Biochemist: The binder covers a largely helical surface, mixing aromatic and charged side chains, on the phage integrase central domain-containing protein of Orientia tsutsugamushi.

The target, possibly one domain of that protein, is MRNRIKERERKANDITFKELCYKYIEEYAKIYTINWQKDAARIYNYGKLLFLKKIREIKRNDIEQIFNDISQDGKYATANQFLVTLSSIFNKAIKWELIDRNPTLRIDINTKCKQEKDV

The starting 81-residue minibinder is ETAFDLAEKAVRKLAKKNKFKKKDAKKAIKALKKELPKALKAEGGDESKLSPKERKKLASFVADMVNGNMLLEADDDDDDQ

This is the structural model for those sequences.
């Protein structure tokens, strides 16, 4: 009984990361923020590896690997901005009841980046 | 209307909104020509199989990404002082 309910909910709400990004940009970022174009660019520049994954299959390690790769290039502010963008996207996914937990939780940001003006 | 036509319109509209110089608006269109085929390939390579709604979503996202990269490049060049 419990598995039937979970399977129906999962099937109805189990979207890819790309589909979540489309929804985020159209239904939140364009309406409530001024930086949606930068969000789209960060997603495309660094999040493409996640695009075809179902959002419930995306784990902290998947995101942390990308974050670490950007950081290893010396792009500490960019890595932090990418993580902030992803965290915002997954928090909206929780609000939309598409996932239960934000997979970006407990990923530490780079502390040596420049001071962020609005974040 | 093709995905490129939709995306080009969106890129030019956003370039005006963002007050891009003519050189930067041209650079954004050049980037669109490179990036839109990649996005279409990820959708199966045949845009005729996309519904009009799906085609518009793809075009809009690619346009936002292309103009967003121009904005990110400007931030990298700017000093905060």
């Amino acid at each position: 009984m419990r598995n039937r309910i979970k399977e129906r909910e999962r099937k109805a709400n189990d979207i890819t990361f790309k589909e979540l990004c489309y929804k985020y940009i159209e239904e939140y970022a364009k309406i409530y923020t001024i930086n949606w174009q930068k969000d789209a660019a960060r997603i495309y520049n660094y999040g493409k590896l996640l695009f075809l994954k179902k959002i419930r299959e995306i784990k902290r390690n998947d995101i942390e690997q990308i974050f670490n790769d950007i950081s290893q290039d010396g792009k500490y502010a960019t890595a932090n901005q990418f993580l902030v963008t992803l965290s915002s996207i997954f928090n909206k996914a929780i609000k939309w009841e598409l996932i239960d937990r934000n997979p970006t939780l407990r990923i530490d940001i780079n502390t040596k980046c420049k001071q962020e003006k609005d974040v | 209307e093709t995905a490129f036509d939709l995306a080009e319109k969106a890129v030019r509209k956003l370039a005006k909104k963002n007050k891009f110089k003519k050189k930067d608006a041209k650079k954004a269109i050049k980037a669109l020509k490179k990036e839109l085929p990649k996005a279409l390939k990820a959708e199966g390579g045949d845009e005729s199989k996309l519904s009009p709604k799906e085609r518009k979503k793809l075009a809009s996202f690619v346009a936002d990404m292309v103009n967003g990269n121009m904005l990110l490049e400007a931030d990298d060049d700017d000093d905060d002082q």

How do they meet?

Structural biologist: Mostly through the binder's third helix. Its F61 nestles among target Y22, I25, A40, I43, Y44 and F51, while its E43, D64 and D75 form salt bridges with target K18, K30 and K38, respectively. Every structure and every shift in binding here comes from a prediction, and none is measured. Each trial changes the binder and is compared with the incumbent, the best design so far.

Biochemist: What does A42L do, in helix 2?

Structural biologist: The modelled interaction gets stronger, making this the incumbent. Alanine only grazes target K18, whereas leucine reaches target F51, a suitably nonpolar partner. Nearby, binder A39 gains packing and a backbone hydrogen bond with target Y44, so the helix probably sits more snugly.

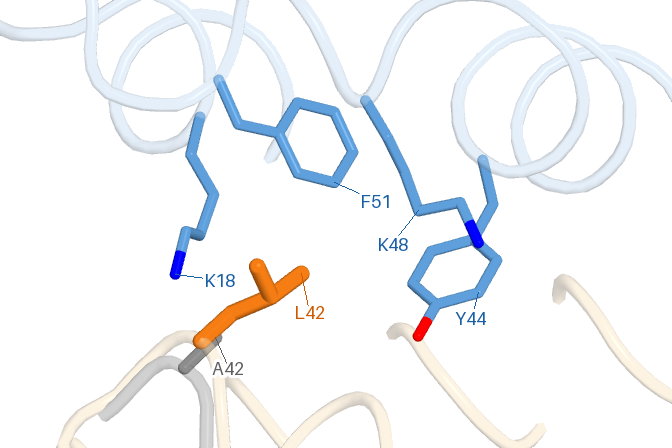
A42L beside target K18, Y44, K48 and F51, with the old side chain gray, the new one orange and target residues blue. In every panel, a dashed line is a polar contact in that particular model; only those that persist from model to model count as bonds in the text.

Biochemist: And D64L with L71A, both in helix 3?

Structural biologist: Computed binding goes down sharply. Leucine at 64 keeps contact with target W36 and Q37 and adds A40, but gives up the salt bridge to K30 and the hydrogen bond to W36. Alanine at 71 no longer reaches target Q37. Crowding at one site or lost packing at the other could be responsible.

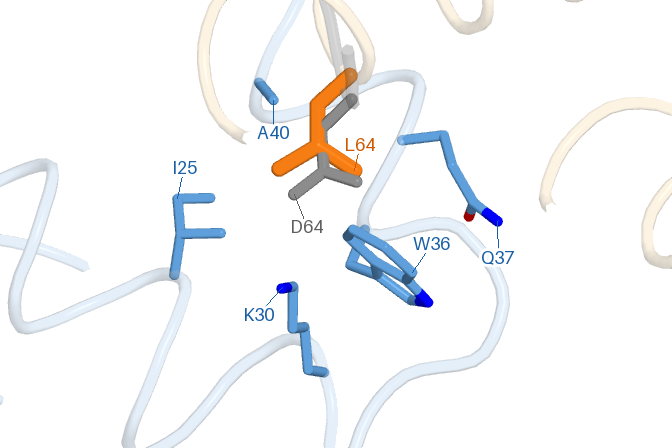
D64L with target K30, W36, Q37 and A40.

Biochemist: Next, E35L in helix 2 and M65T in helix 3?

Structural biologist: The modelled interaction becomes much weaker, and the binder cannot be placed reliably. Binder M65 lies across target A40, A41 and Y44, a span that short, branched threonine probably cannot cover. But binder E35, which brushes target Y44, changes too, so the blame is unassigned.

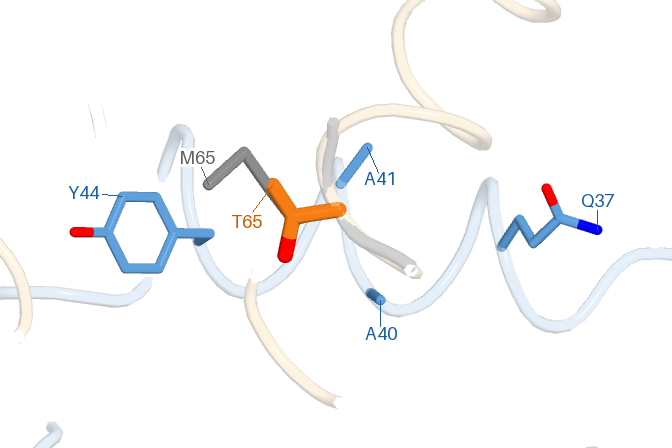
M65T, laid onto the earlier design's pose, with target A40, A41 and Y44.

Biochemist: What about N18S in helix 1, plus K57E in helix 3?

Structural biologist: Computed binding goes down a long way. Serine loses asparagine's hydrogen bond to target Q37, presumably being too short. Position 57 still rests against target Y22 despite the reversed charge, although hydrogen bonds from binder E43 to target Y22 and binder S60 to target K30 disappear. Either change could matter.

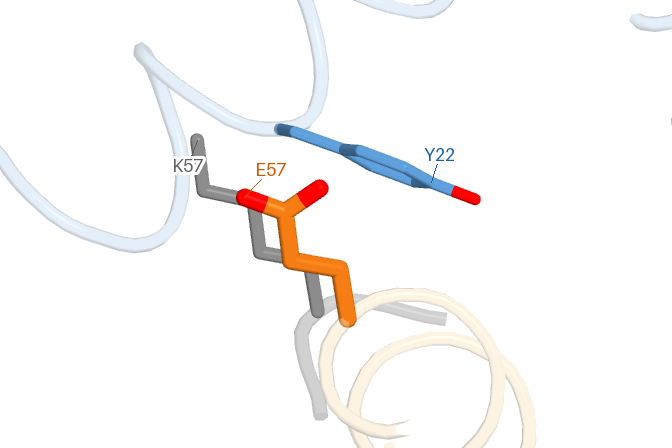
K57E beside target Y22.

Biochemist: Suppose E35D is the only change?

Structural biologist: The modelled interaction gets far weaker, with no dependable pose. Glutamate only skims target Y44, so the contacts don't explain this. Aspartate is shorter and less favorable in helices, which might contribute.

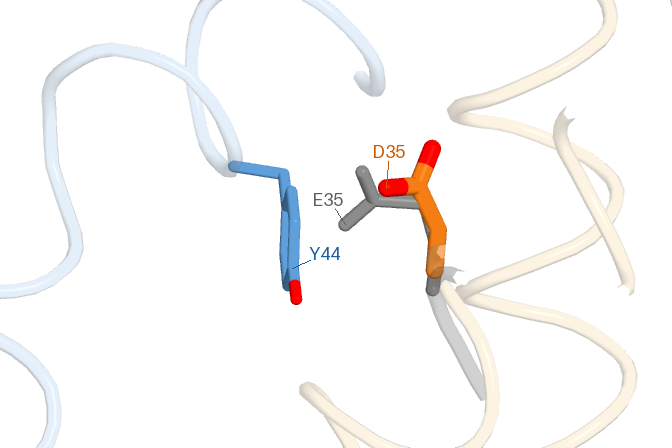
E35D near target Y44.

Biochemist: How do L58V and N69F fare in helix 3?

Structural biologist: Computed binding goes down. Either residue at 58 makes only glancing contact with target Y22. Phenylalanine at 69 leans on target A41 and N45 but cannot keep asparagine's hydrogen bond to N45, and binder A39 loses its bond to target Y44. A polar partner may suit N45 better, though the changes aren't separated.

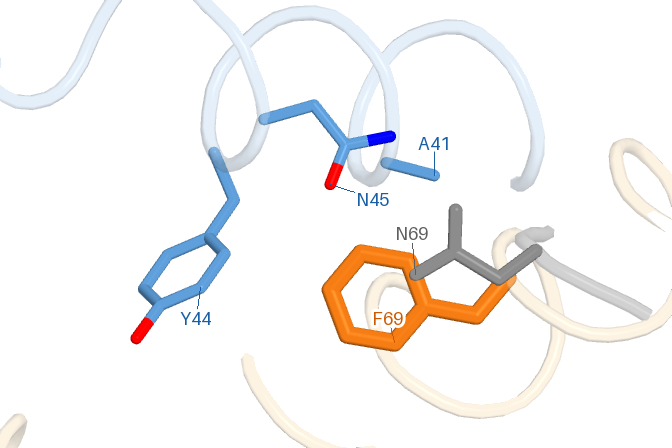
N69F with target A41, Y44 and N45.

Biochemist: F61Y adds just a hydroxyl. What follows?

Structural biologist: A far weaker modelled interaction, and an uncertain placement. The original ring is surrounded by target Y22, I25, A40, I43 and Y44. That largely nonpolar pocket seems to demand a close fit, perhaps leaving a hydroxyl neither room nor a partner.

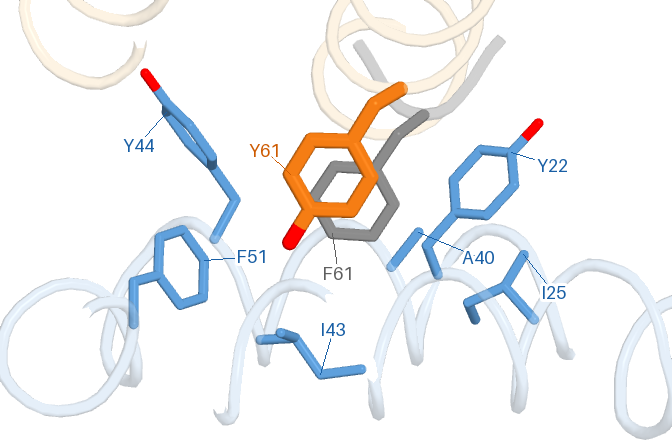
F61Y among target Y22, I25, A40, I43, Y44 and F51.

Biochemist: Then K38R in helix 2, with S60A in helix 3?

Structural biologist: Computed binding holds about level, and the incumbent stays. Either basic residue at binder position 38 merely brushes target Y44. Alanine drops serine's hydrogen bond to target K30, and binder D64 loses its salt bridge there too, suggesting that K30 is a dispensable partner.

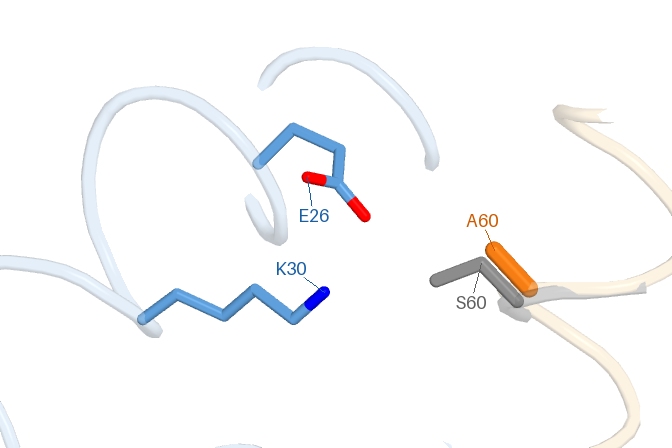
S60A near target E26 and K30.

Biochemist: What happens with L42E, back in helix 2?

Structural biologist: The modelled interaction gets weaker. Glutamate abandons target F51 and only grazes K18, Y44 and K48, forming no salt bridge with either lysine. Binder A39 also loses its hold on target Y44. Despite the positive charges nearby, this spot appears to prefer nonpolar packing.

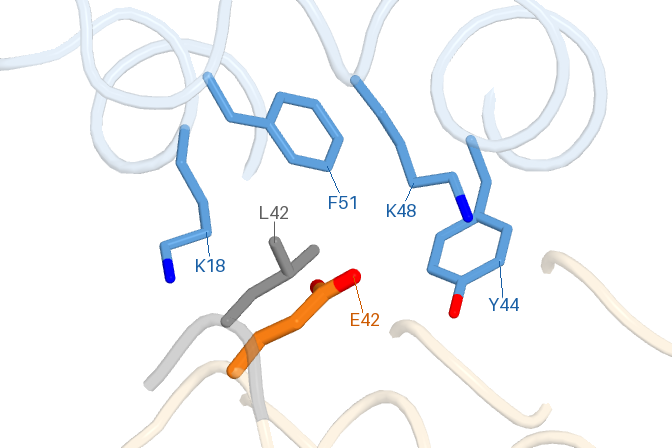
L42E with target K18, Y44, K48 and F51.

Biochemist: And V62M together with D64A, in helix 3?

Structural biologist: Computed binding goes up, and both changes enter the incumbent. Valine has no persistent target contact, but the longer methionine reaches target Y44. Alanine stays against target W36 and Q37 without aspartate's polar bonds. Binder L14 now meets target W36, and binder E35 replaces A39 in packing and hydrogen bonding with target Y44. Better coverage of these aromatics plausibly outweighs the lost bonds, though the credit can't be divided.

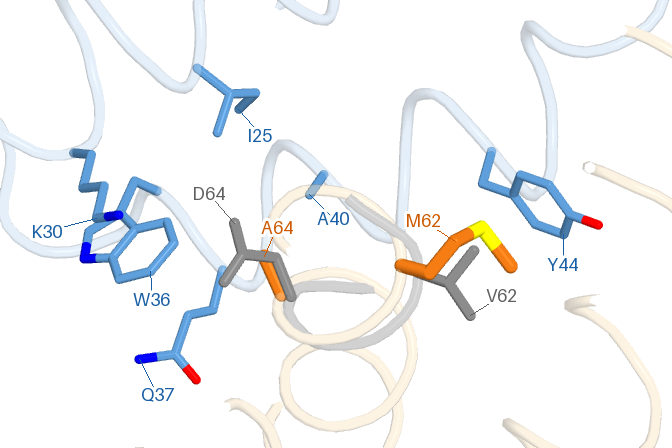
D64A and V62M with target K30, W36, Q37 and Y44.

Biochemist: What of L42I in helix 2 and N67Y in helix 3?

Structural biologist: The result is a weaker modelled interaction. Isoleucine presses on target F51 and L52, which leucine only skims in this incumbent, and tyrosine settles against target Q37. However, binder L14 loses target W36 and Q37, and binder N18 loses its hydrogen bond to Q37. The bulky tyrosine may be displacing helix 1.

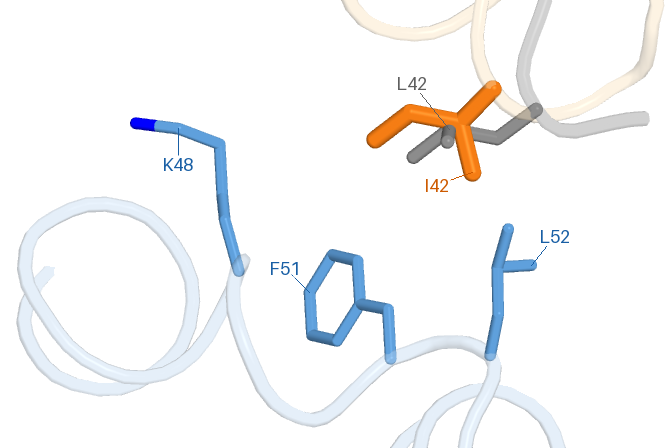
L42I beside target K48, F51 and L52.

Biochemist: Now E35Y in helix 2, with A64G in helix 3?

Structural biologist: Computed binding is essentially unchanged, so neither is kept. Tyrosine retains contact with target Y44 without glutamate's hydrogen bond. Glycine has little contact with target W36 and Q37, while binder S60 regains its bond to target K30. Both changes may be tolerated, or their effects may cancel.

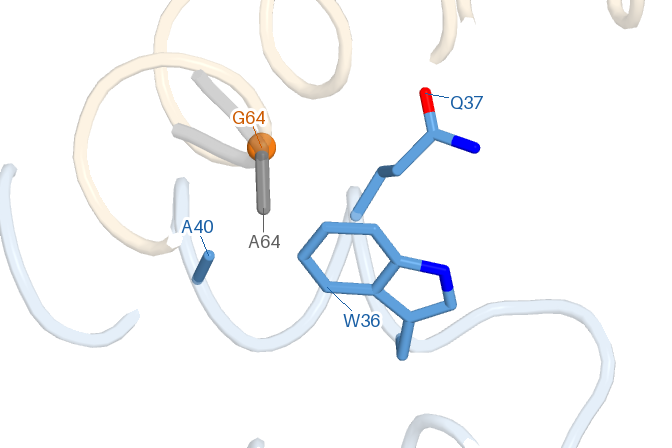
A64G near target W36, Q37 and A40.

Biochemist: How about L71M and L72A, further along helix 3?

Structural biologist: The modelled interaction gets weaker. Methionine preserves leucine's contacts with target Q37 and K38, but alanine at 72 loses R42 and scarcely reaches K38. Lysine and arginine have long hydrocarbon stems that a leucine can cover, making the truncation the likelier cause.

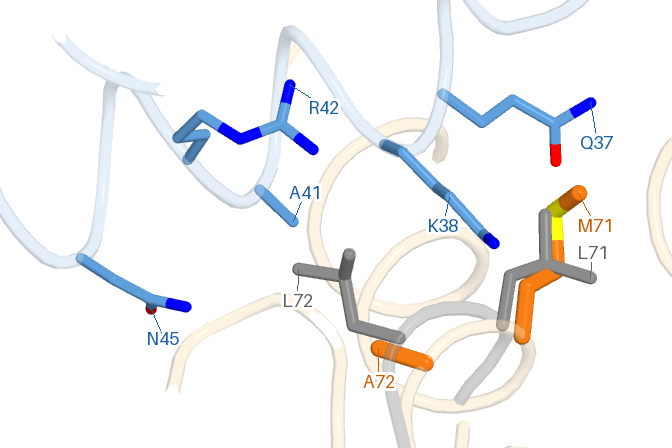
L71M and L72A with target Q37, K38 and R42.

Biochemist: And E35K with E43A, both in helix 2?

Structural biologist: Computed binding goes down steeply, leaving no trustworthy pose. The pair removes binder E35, hydrogen-bonded to target Y44, and binder E43, which forms a salt bridge with target K18 and a hydrogen bond with Y22. It also makes the binder more positive near a lysine-rich surface. Which effect dominates is unresolved.

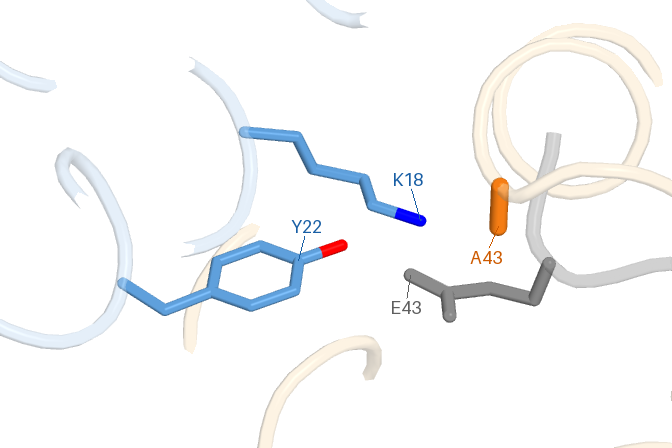
E43A near target K18 and Y22.

Biochemist: What comes of E43L in helix 2, with L50F in the following loop?

Structural biologist: The modelled interaction gets stronger, and this becomes the incumbent. Leucine gives up glutamate's polar bonds but stays against target K18 and adds F51 and L52. Binder A39 also regains target Y44, and binder L42 rests on target K48. The new hydrophobic packing is the likely benefit. Neither residue at 50 holds a target contact, though phenylalanine could help indirectly.

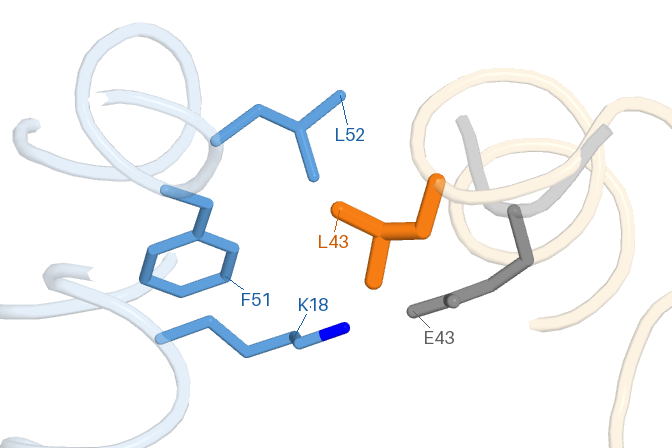
E43L, with the old binder laid onto the new pose, beside target K18, F51 and L52.

Biochemist: Where do F61L and G68K, in helix 3, lead?

Structural biologist: To a large drop in computed binding, with the binder's position left uncertain. Leucine may underfill phenylalanine's pocket, consistent with the close fit that F61Y suggests. Meanwhile, lysine introduces bulk and positive charge where glycine lies near target Q37, K38 and A41. Either might disrupt the interface.

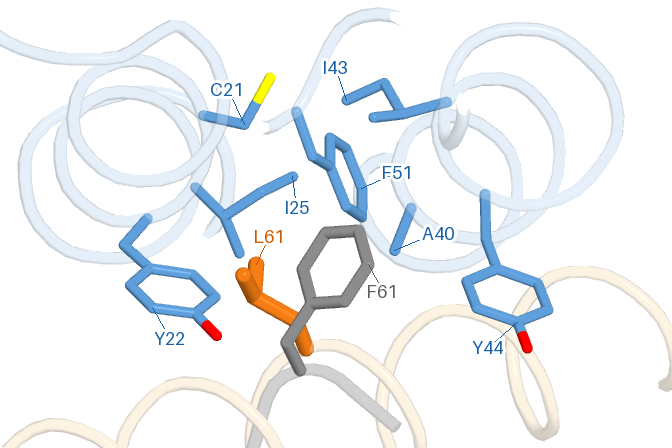
F61L, laid onto the earlier design's pose, among target Y22, I25, A40, I43, Y44 and F51.

Biochemist: What about L14F in helix 1 and A39L in helix 2?

Structural biologist: Computed binding goes down. Leucine at 39 adds target F51 to its Y44 contact, but phenylalanine at 14 loses target W36, keeping only Q37. Binder N18 and L71 also let go of target Q37, and binder M65 of target A40. The extra bulk may shift the binder, costing more than it gains.

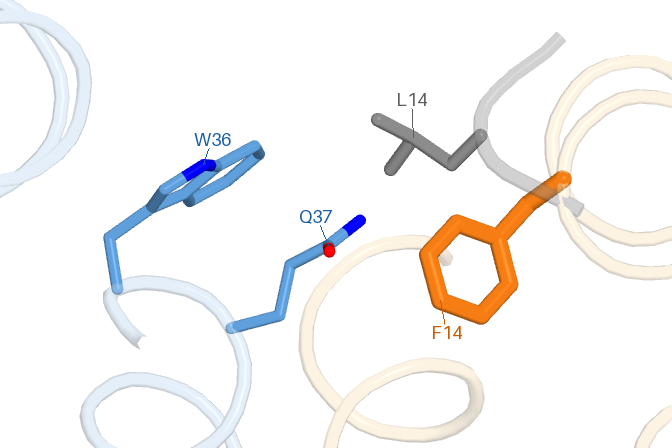
L14F beside target W36 and Q37.

Biochemist: And M62A by itself, in helix 3?

Structural biologist: The modelled interaction gets much weaker. Alanine cannot reach target Y44, and binder L43 slips off target L52. New contacts elsewhere, including binder L42 with target F51, don't compensate. This lone change supports a real role for methionine in the predicted interface, probably by covering the tyrosine ring.

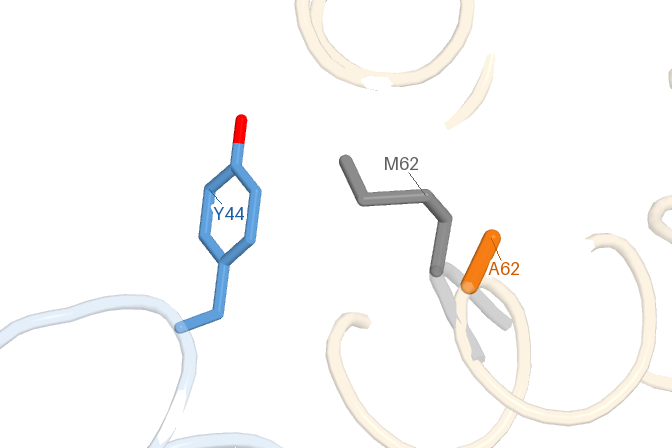
M62A near target Y44.

Biochemist: Which design comes out best overall?

Structural biologist: The one carrying A42L, E43L, L50F, V62M and D64A. Its computed binding is far above the start's, and its interface is confidently predicted.

Its sequence is ETAFDLAEKAVRKLAKKNKFKKKDAKKAIKALKKELPKALKLLGGDESKFSPKERKKLASFMAAMVNGNMLLEADDDDDDQ

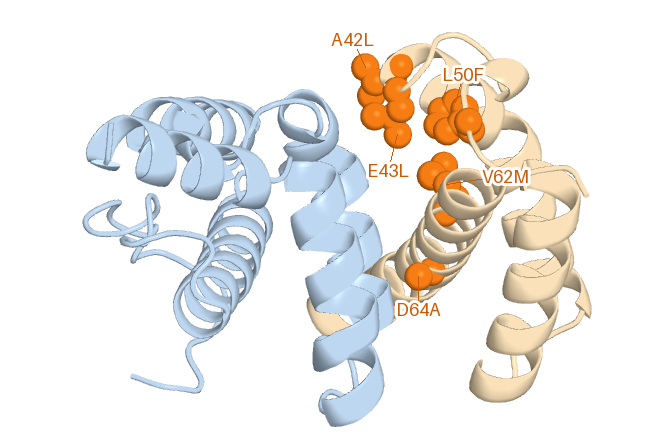
The final complex, with the target pale blue, the binder pale orange and side chains that differ from the start as orange spheres.

Biochemist: So what does this target want from a binder?

Structural biologist: The predictions favor a nonpolar center: binder F61 in the pocket beside target Y22, I25 and I43, with long, flexible M62 and M65 against target Y44. They favor leucines at binder 42 and 43, by target K48, F51 and L52, and a small residue at 64, leaving binder L14 against target W36. At the edge, binder L71 and L72 cover the stems of target K38 and R42. The best design also keeps polar links from binder N18, E35, N69 and D75 to target Q37, Y44, N45 and K38, respectively.

The clearest things to avoid are tyrosine at binder 61, alanine at 62, glutamate at 42 and aspartate at 35. Paired changes warn more tentatively against shortening 18, 65 or the leucines at 71 and 72, and against extra bulk near target W36 and Q37. Salt bridges appear negotiable when well-fitted nonpolar packing takes their place.